Scientist: The target is a DUF4387 domain-containing protein from Actinomycetota, possibly just one domain of it.

Target sequence: METLRDLAKTLRSKNCDPFNTTFDVFFDDPHTYRRVKESGAINAADIAAMYGIQPDQVLGIYFLDGAMAFKVTIVKDIPSSDPDCKDVFGAHQHLQLSNVPIPERSCQ

Starting nanobody, numbered sequentially like the target: DVQLVESGGGLVQPGGSLRLSCAASESGYLTALMAWYRQGPGEQRELVAVIYSTGRTAYADSVKGRFTISRDNAKNMVYLLMSNLRPEDTAVYYCNRFQGGPWGQGTQVTVSS

The two are predicted to dock like this:
Amino acid sequence: METLRDLAKTLRSKNCDPFNTTFDVFFDDPHTYRRVKESGAINAADIAAMYGIQPDQVLGIYFLDGAMAFKVTIVKDIPSSDPDCKDVFGAHQHLQLSNVPIPERSCQ
Amino acid sequence: DVQLVESGGGLVQPGGSLRLSCAASESGYLTALMAWYRQGPGEQRELVAVIYSTGRTAYADSVKGRFTISRDNAKNMVYLLMSNLRPEDTAVYYCNRFQGGPWGQGTQVTVSS
């Protein structure tokens, strides 16, 4: 089963502030980029489900065709009073997205 | 808390078919990303199939062409149709959110002559 990690060249995350996390995903192959873009796997409802947030907490999903990249920004709930969760565990934040299996192209 | 109940498992001969069902205690819970997992004796739990809110699907290579995940939002159900079953498909099958928890009891599938 091919995952976003298997298909992407680079996948990273960073905290933009105490409540916002941005994921950046880069590809080096236009066919792979279009497969992921057209897969239907990258959407607000499903990203919200995998992160335990509401769909309106997915602030944006941007596909940048010229760069063969996409960007997702989420706002996290206030699950804890830990405003310092901006550390290396940011790597854990993109693991859920990186592990998502990407559907094959609809055979055309 | 949402509770997930798997059903439809059983004993079946090689080459046989089964349809597993997954029900949720809350309406609408199954409309987002859902997955089927399985765990064989002494093995780690492995992802078998996923279905996205859009209806798009992905499968483990070991089950491609034999298993079909589907969802019926009107009935609040997710299914796994298993065809051409093999002894290595013997496992407890679980439904869950992708990378979610806690797990239900699962449903046992045993493929044996």
């Amino acid at each position: 089963m091919e995952t976003l990690r298997d298909l992407a060249k680079t996948l990273r995350s960073k905290n933009c502030d105490p409540f916002n996390t941005t994921f950046d995903v880069f590809f080096d192959d236009p066919h792979t980029y279009r497969r992921v873009k057209e897969s239907g796997a990258i959407n607000a409802a499903d990203i919200a489900a995998m992160y335990g947030i509401q769909p309106d907490q997915v602030l944006g999903i941007y596909f940048l065709d010229g760069a063969m990249a996409f960007k997702v920004t989420i706002v996290k709930d206030i699950p804890s009073s830990d405003p310092d969760c901006k550390d290396v565990f940011g790597a854990h934040q993109h693991l859920q997205l990186s592990n998502v299996p990407i559907p094959e192209r609809s055979c055309q | 808390d949402v509770q997930l109940v798997e059903s439809g498992g059983g004993l079946v001969q090689p080459g046989g078919s089964l349809r597993l069902s997954c029900a949720a205690s809350e309406s609408g819970y199954l409309t987002a990303l859902m997955a089927w997992y399985r765990q064989g004796p002494g093995e780690q739990r492995e992802l078998v199939a996923v279905i996205y809110s859009t209806g798009r699907t992905a499968y483990a290579d070991s089950v491609k062409g034999r298993f079909t995940i589907s969802r019926d939002n009107a009935k609040n159900m997710v299914y796994l149709l298993m065809s051409n079953l093999r002894p290595e498909d013997t496992a407890v099958y679980y439904c869950n959110r992708f990378q979610g928890g806690p797990w239900g009891q699962g449903t046992q599938v045993t493929v044996s002559s």

Colleague: All structures and binding outcomes here are computed predictions, not measurements.

Scientist: The first round changes the nanobody's leucine 33 to proline and tyrosine 52 to phenylalanine. What do the original residues touch?

Colleague: Leu33, in CDR1, lies against target Asp46 and hydrogen-bonds to it through its backbone. Tyr52, in CDR2, contacts target Ala41, Asp46, Val100 and Pro103 and hydrogen-bonds to Pro101's backbone. Predicted affinity is much lower, with no reliable pose, so the start remains the reference. Proline lacks a backbone NH and could disrupt the Asp46 bond, though either substitution might be responsible.

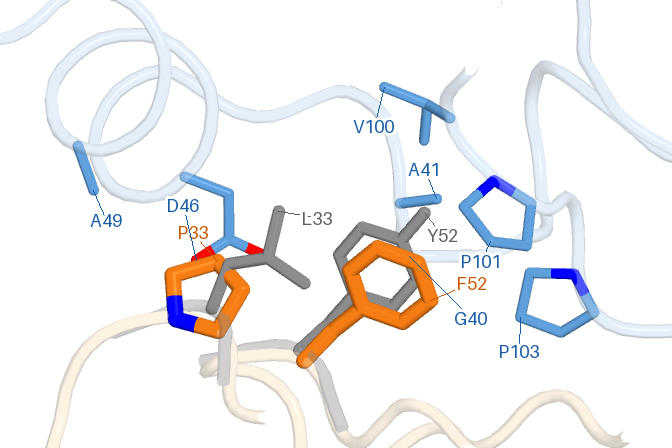
Leucine 33 to proline and tyrosine 52 to phenylalanine near target Asp46 and Pro101, with old side chains gray, new ones orange and target residues blue. Only one of the repeated predictions is pictured each time, with dashes for its possible hydrogen bonds; the text follows the consensus of the predictions, so the two can differ.

Scientist: What about tyrosine 52 to serine with arginine 56 to methionine?

Colleague: Arg56, also in CDR2, hydrogen-bonds to the backbones of target Glu38, Ser39 and Glu104 and rests on Ser39 and Pro103. The pair is predicted to diminish binding sharply. Ser52 only grazes Asp46, and Met56 keeps just Pro103. Losing the ring's packing and the arginine's bonds together is probably too much.

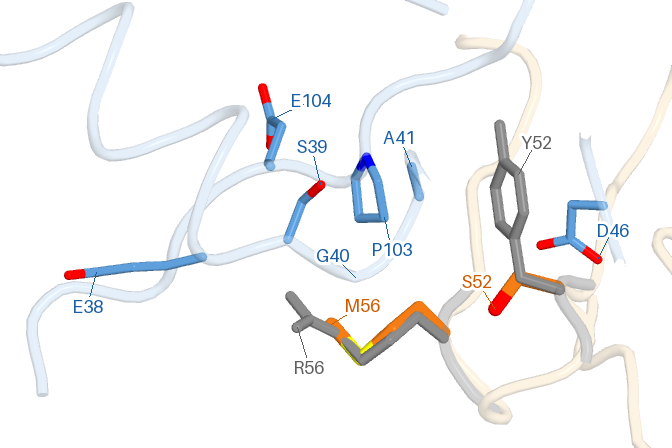
Tyrosine 52 to serine and arginine 56 to methionine beside target Ser39, Asp46 and Pro103.

Scientist: Next come alanine 32 to valine in CDR1 and glutamine 99 to serine in CDR3.

Colleague: Ala32 skims target Ala45, Asp46 and Ala49, while the nanobody's Gln99 hydrogen-bonds to target Gln96 and Asn99. Predicted affinity is higher, and this becomes the reference. Val32 settles against Ala45 and Ala49, and Ser99 trades the hydrogen bonds for contact with target Met50 and Gln96. Valine's extra methyl groups plausibly suit those helical alanines, but neither substitution is isolated.

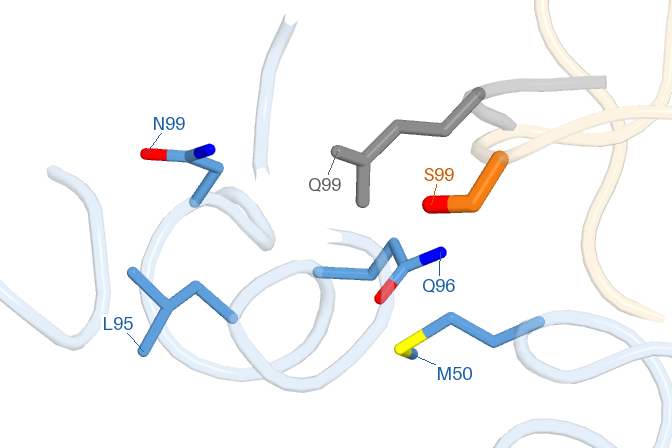
Glutamine 99 to serine near target Met50, Gln96 and Asn99.

Scientist: And tyrosine 52 to tryptophan with phenylalanine 98 to isoleucine?

Colleague: Tyr52 sits among target Ala41, Asp46, Val100 and Pro103, and Phe98, in CDR3, covers target Asn99, Val100 and Pro101. Predicted affinity is about the same, so the reference stays. Trp52 touches Ala41 and Pro101 through Pro103, keeping the backbone bond, while Ile98 meets Met50 and Pro101. This largely nonpolar surface seems to accept other bulky hydrophobic groups.

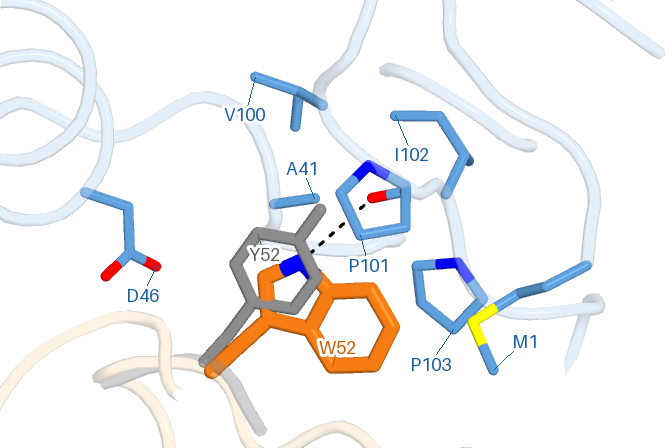
Tyrosine 52 to tryptophan beside target Ala41, Pro101, Ile102 and Pro103.

Scientist: Suppose we change valine 32 to phenylalanine and tyrosine 59 to tryptophan.

Colleague: Val32 rests on target Ala45 and Ala49, and Tyr59, in CDR2, brushes target Met1. The substitutions are predicted to diminish binding. Both new rings touch the same residues as before, and the nanobody's Ala58 loses contact with Met1. The added bulk may fit awkwardly, but the contacts explain little.

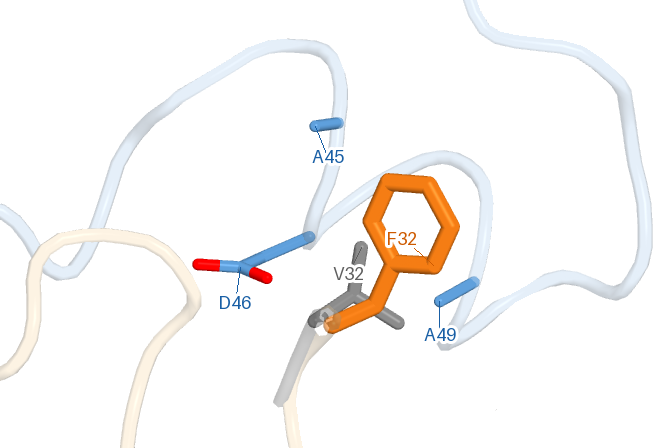
Valine 32 to phenylalanine facing target Ala45, Asp46 and Ala49.

Scientist: How does tyrosine 52 to arginine fare alongside arginine 97 to aspartate?

Colleague: Tyr52 lies between target Ala41 and the loop around Val100, and Arg97, in CDR3, touches target Ala49. Predicted affinity is far lower, and no dependable pose emerges. A charge at 52 may be poorly accommodated among nonpolar neighbors, and the charge reversal at 97 could also disfavor this acidic region.

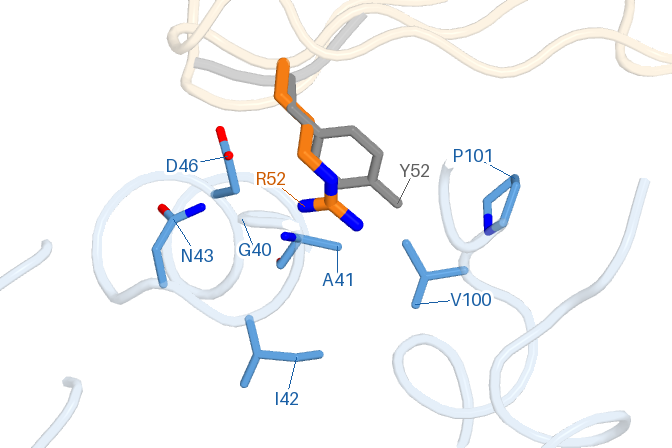
Tyrosine 52 to arginine, overlaid on the reference pose, near target Ala41, Asp46 and Val100.

Scientist: Now take tyrosine 52 to phenylalanine with glycine 101 to glutamate.

Colleague: Tyr52 has its ring contacts and its bond to target Pro101, while the nanobody's Gly101, in CDR3, has no consistent partner. This pair is predicted to boost binding and becomes the reference. Phe52 keeps the packing without the hydrogen bond, and Glu101 makes no lasting contact. The nanobody's Thr54 gains a bond to target Gly40's backbone, and Leu33 reaches target Met50.

Scientist: So the hydroxyl is dispensable?

Colleague: Apparently, though we cannot assign the gain to either substitution. It also makes proline the likelier problem in the first round.

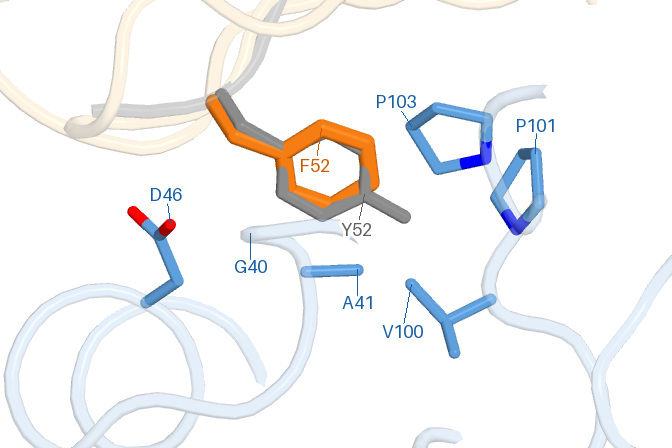
Tyrosine 52 to phenylalanine among target Ala41, Asp46, Val100 and Pro103.

Scientist: What happens with leucine 33 to asparagine and arginine 56 to methionine?

Colleague: Leu33 contacts target Asp46 and Met50, and Arg56 bonds to the backbones of target Glu38, Ser39 and Glu104. Predicted affinity is much lower. Asn33 adds a hydrogen bond to Asp46's backbone but loses Met50, and Met56 again retains only Pro103. The new bond apparently cannot offset the lost nonpolar contact and arginine bonds.

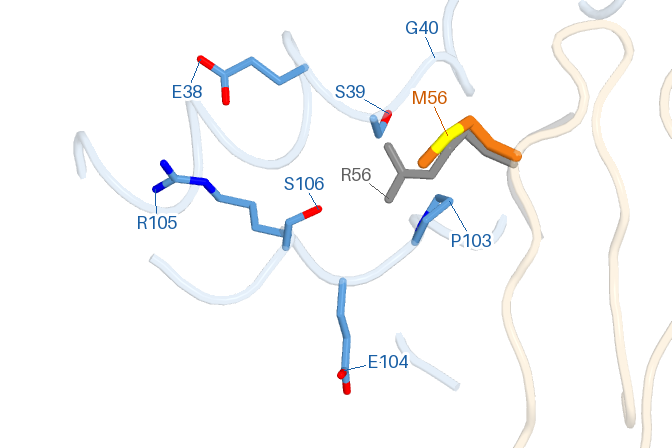
Arginine 56 to methionine near target Glu38, Ser39, Pro103 and Glu104.

Scientist: And valine 32 to alanine together with arginine 56 to alanine?

Colleague: In this reference Val32 touches target Ala49, and Arg56 makes those same backbone bonds. Predicted affinity is essentially unchanged, and we keep the reference. Ala32 only skims the helix, and Ala56 touches Pro103 alone. Arginine's bonds thus seem less important than they look, so the earlier losses may reflect methionine itself or the accompanying substitutions.

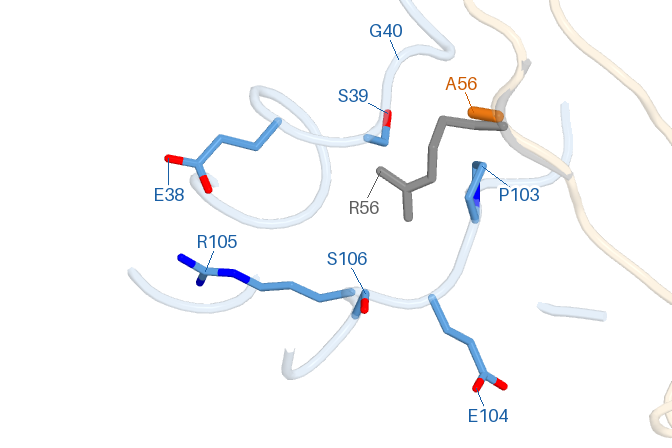
Arginine 56 to alanine beside target Glu38, Ser39, Pro103 and Glu104.

Scientist: Consider phenylalanine 52 to lysine with serine 53 to tyrosine.

Colleague: Phe52 contacts target Ala41, Asp46, Val100 and Pro103. Ser53 hydrogen-bonds to target Asn43 and Asp46, using its backbone too for the latter. The pair is predicted to diminish binding greatly, leaving no trustworthy pose. Lysine probably replaces the flat nonpolar ring poorly, and tyrosine may crowd a site that fits serine.

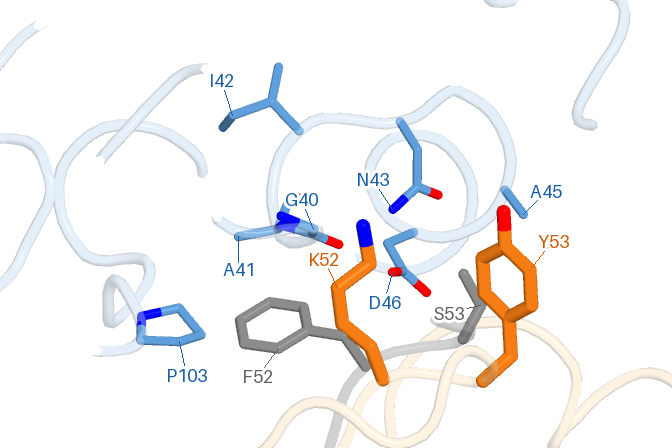
Phenylalanine 52 to lysine and serine 53 to tyrosine, overlaid on the reference pose, near target Ala41, Asn43 and Asp46.

Scientist: What of threonine 31 to serine in CDR1, plus serine 99 to glutamine?

Colleague: Neither residue contacts the target consistently in this reference. Predicted affinity comes out higher, giving a new reference. Ser31 still has no steady partner, and the restored Gln99 only brushes target Gln96 and Asn99. The nanobody's Phe98 gains target Met50, while Arg97 loses target Ala49. The loops may settle differently, but direct contacts do not explain the gain.

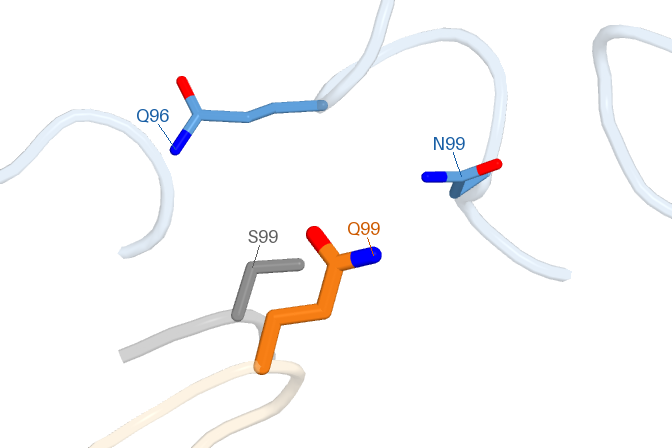
Serine 99 to glutamine near target Gln96 and Asn99.

Scientist: In CDR2, how about threonine 57 to phenylalanine and alanine 58 to threonine?

Colleague: Thr57 grazes target Pro103, and Ala58 touches target Met1. Predicted affinity hardly moves, so neither is carried forward. Phe57 still just grazes Pro103, while Thr58 exchanges Met1 for Pro101 and Pro103. These positions appear peripheral enough to allow some variety.

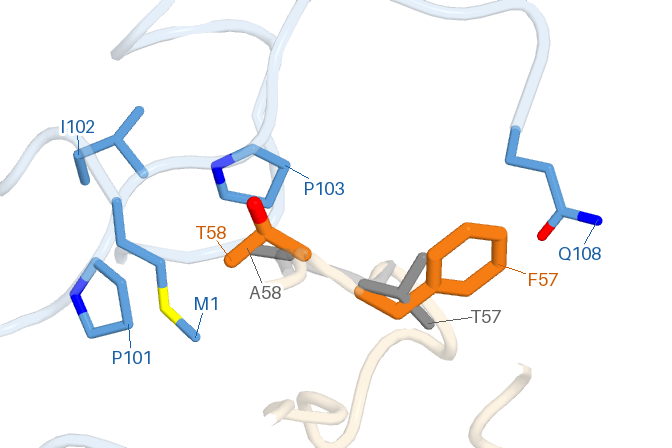
Threonine 57 to phenylalanine and alanine 58 to threonine near target Met1, Pro101 and Pro103.

Scientist: Then valine 32 to serine with threonine 57 to aspartate?

Colleague: Val32 lies on target Ala45 and Ala49, with Thr57 at the edge of target Pro103. Here predicted affinity is lower. Ser32 makes only glancing contact with the helix, and Asp57 stays marginal. Since alanine at 32 is tolerated, lost packing alone seems insufficient. A hydroxyl facing the alanines, or a new negative charge on the side of target Glu104, could matter.

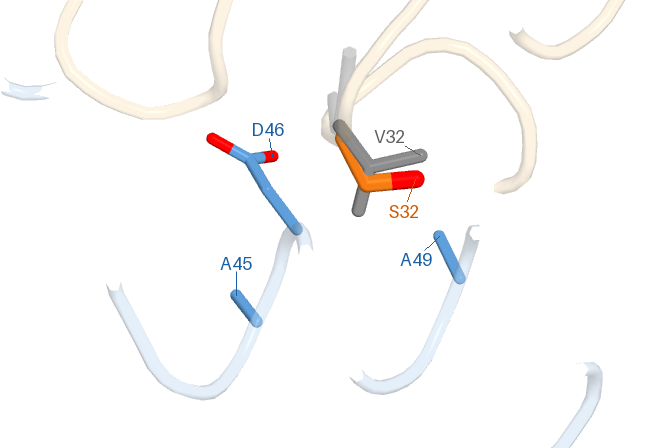
Valine 32 to serine facing target Ala45, Asp46 and Ala49.

Scientist: What follows from phenylalanine 52 to glycine and tyrosine 59 to serine?

Colleague: Phe52 bridges target Ala41, Val100 and Pro103, whereas Tyr59 only brushes target Met1. Removing both rings is predicted to diminish binding severely, and no credible pose remains. Glycine presumably leaves a gap and loosens CDR2, although losing Tyr59 could also unsettle the nanobody's fold.

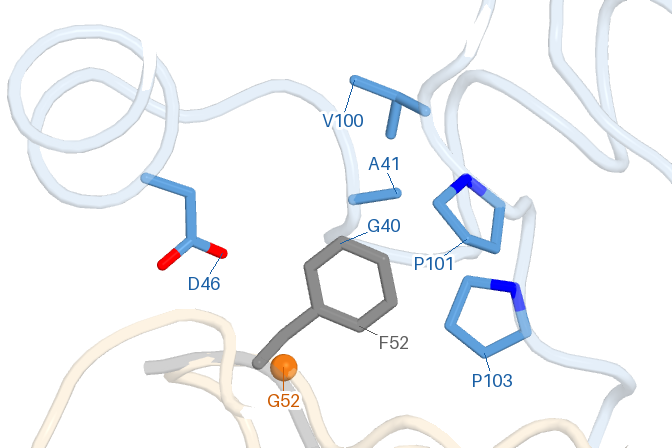
Phenylalanine 52 to glycine near target Ala41, Val100 and Pro103.

Scientist: And arginine 56 to alanine paired with alanine 58 to aspartate?

Colleague: Arg56 bonds to the backbones of target Glu38, Ser39 and Glu104, and Ala58 rests on target Met1. Predicted affinity is about level, and the reference stands. Ala56 makes only faint contacts, Asp58 touches Met1 and Pro103, and framework Lys64 loses its salt bridge to target Glu104. These polar links look expendable, unless the new packing compensates.

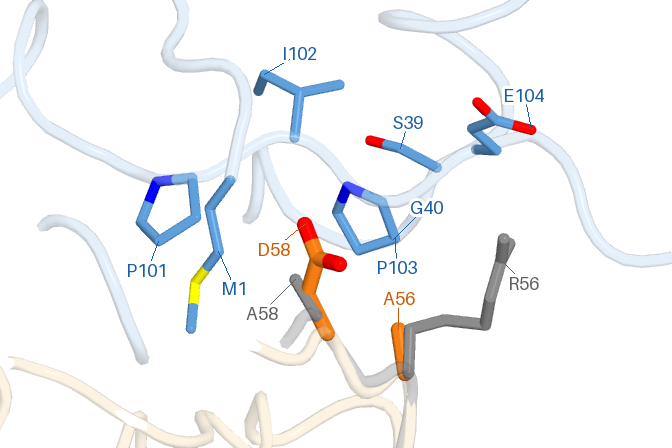
Arginine 56 to alanine and alanine 58 to aspartate near target Met1, Ser39, Pro103 and Glu104.

Scientist: Take serine 53 to valine and threonine 54 to serine.

Colleague: Ser53 hydrogen-bonds to target Asn43 and Asp46, and Thr54 both bonds to and lies against target Gly40. Predicted affinity is lower for this pair. Val53 keeps the backbone bond and contacts Ala45 and Asp46 but loses the side-chain bonds, while Ser54 scarcely reaches Gly40. Nonpolar contact probably cannot replace a hydroxyl here, and threonine's methyl may help position its own bond.

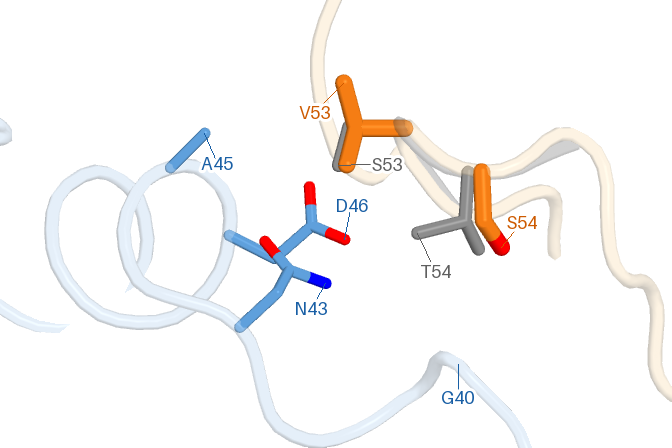
Serine 53 to valine and threonine 54 to serine beside target Gly40, Asn43 and Asp46.

Scientist: How do leucine 33 to tryptophan and phenylalanine 98 to tryptophan do?

Colleague: Leu33 sits on target Asp46, and Phe98 spans target Met50, Asn99, Val100 and Pro101. The combination is predicted to diminish binding substantially. Trp33 keeps Asp46 and reaches Pro101, while Trp98 shifts toward Gln96, giving up Val100 and Pro101. The two large rings may compete for the same space.

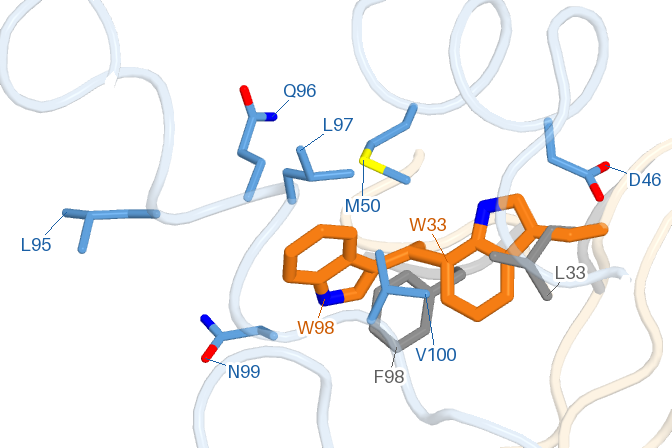
Leucine 33 to tryptophan and phenylalanine 98 to tryptophan near target Asp46, Met50, Gln96 and Val100.

Scientist: What about threonine 57 to arginine with phenylalanine 98 to histidine?

Colleague: Thr57 hardly meets target Pro103, while Phe98 covers target Met50 and Asn99 through Pro101. Predicted affinity is far lower. Arg57 remains marginal, and His98 gains a bond to Asn99's backbone but loses Met50. A polar ring on this nonpolar patch is the likelier cause, since both phenylalanine and isoleucine reach Met50, but arginine may contribute.

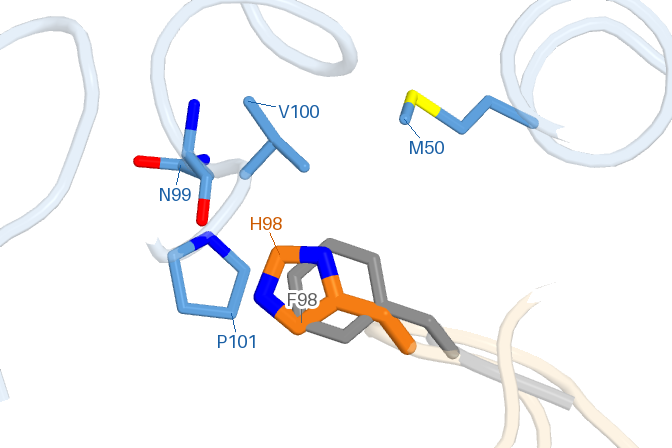
Phenylalanine 98 to histidine beside target Met50, Asn99, Val100 and Pro101.

Scientist: And leucine 33 to valine with threonine 57 to tyrosine?

Colleague: Leu33 contacts target Asp46 and bonds to it through its backbone, and Thr57 skims target Pro103. There is no clear change in predicted affinity, so the reference is retained. Val33 preserves both Asp46 interactions, suggesting that a smaller aliphatic side chain suffices. Tyr57 reaches target Gln108 and forms a backbone hydrogen bond there, with no evident net benefit.

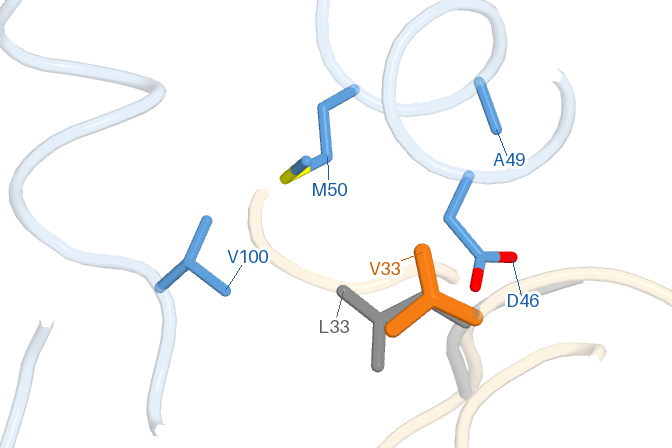
Leucine 33 to valine near target Asp46, Ala49 and Met50.

Scientist: Which design comes out best overall?

Colleague: The reference from round eleven, which has a confidently modelled interface and much higher predicted affinity than the start. It carries threonine 31 to serine, alanine 32 to valine, tyrosine 52 to phenylalanine and glycine 101 to glutamate, with Gln99 restored.

Final nanobody: DVQLVESGGGLVQPGGSLRLSCAASESGYLSVLMAWYRQGPGEQRELVAVIFSTGRTAYADSVKGRFTISRDNAKNMVYLLMSNLRPEDTAVYYCNRFQGEPWGQGTQVTVSS

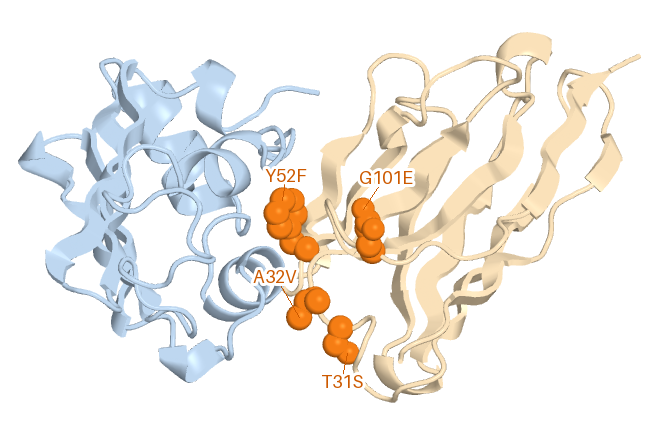
The final complex, with the target pale blue, the nanobody pale orange and side chains that differ from the start as orange spheres.

Scientist: So what does this target want from a binder?

Colleague: With the caution that substitutions always come in pairs, the predictions favor an aromatic ring at nanobody position 52, against target Ala41, Val100 and Pro103, and a hydrophobic residue such as phenylalanine at 98, over target Met50 and Pro101. They favor Ser53 bonding to target Asn43 and Asp46, and Thr54 against target Gly40. Position 33 suits leucine or valine, with its backbone bonded to Asp46, and position 32 suits a small nonpolar side chain facing target Ala45 and Ala49. Positions 56 to 58 are more forgiving, although variants with Met56, Asp57 or Arg57 fare poorly.

The predictions disfavor small or charged residues at 52, proline or asparagine at 33, histidine at 98, tryptophans at both 33 and 98, and losing the hydroxyl at 53. An extra hydrogen bond does not appear to make up for lost nonpolar packing at the center of this interface.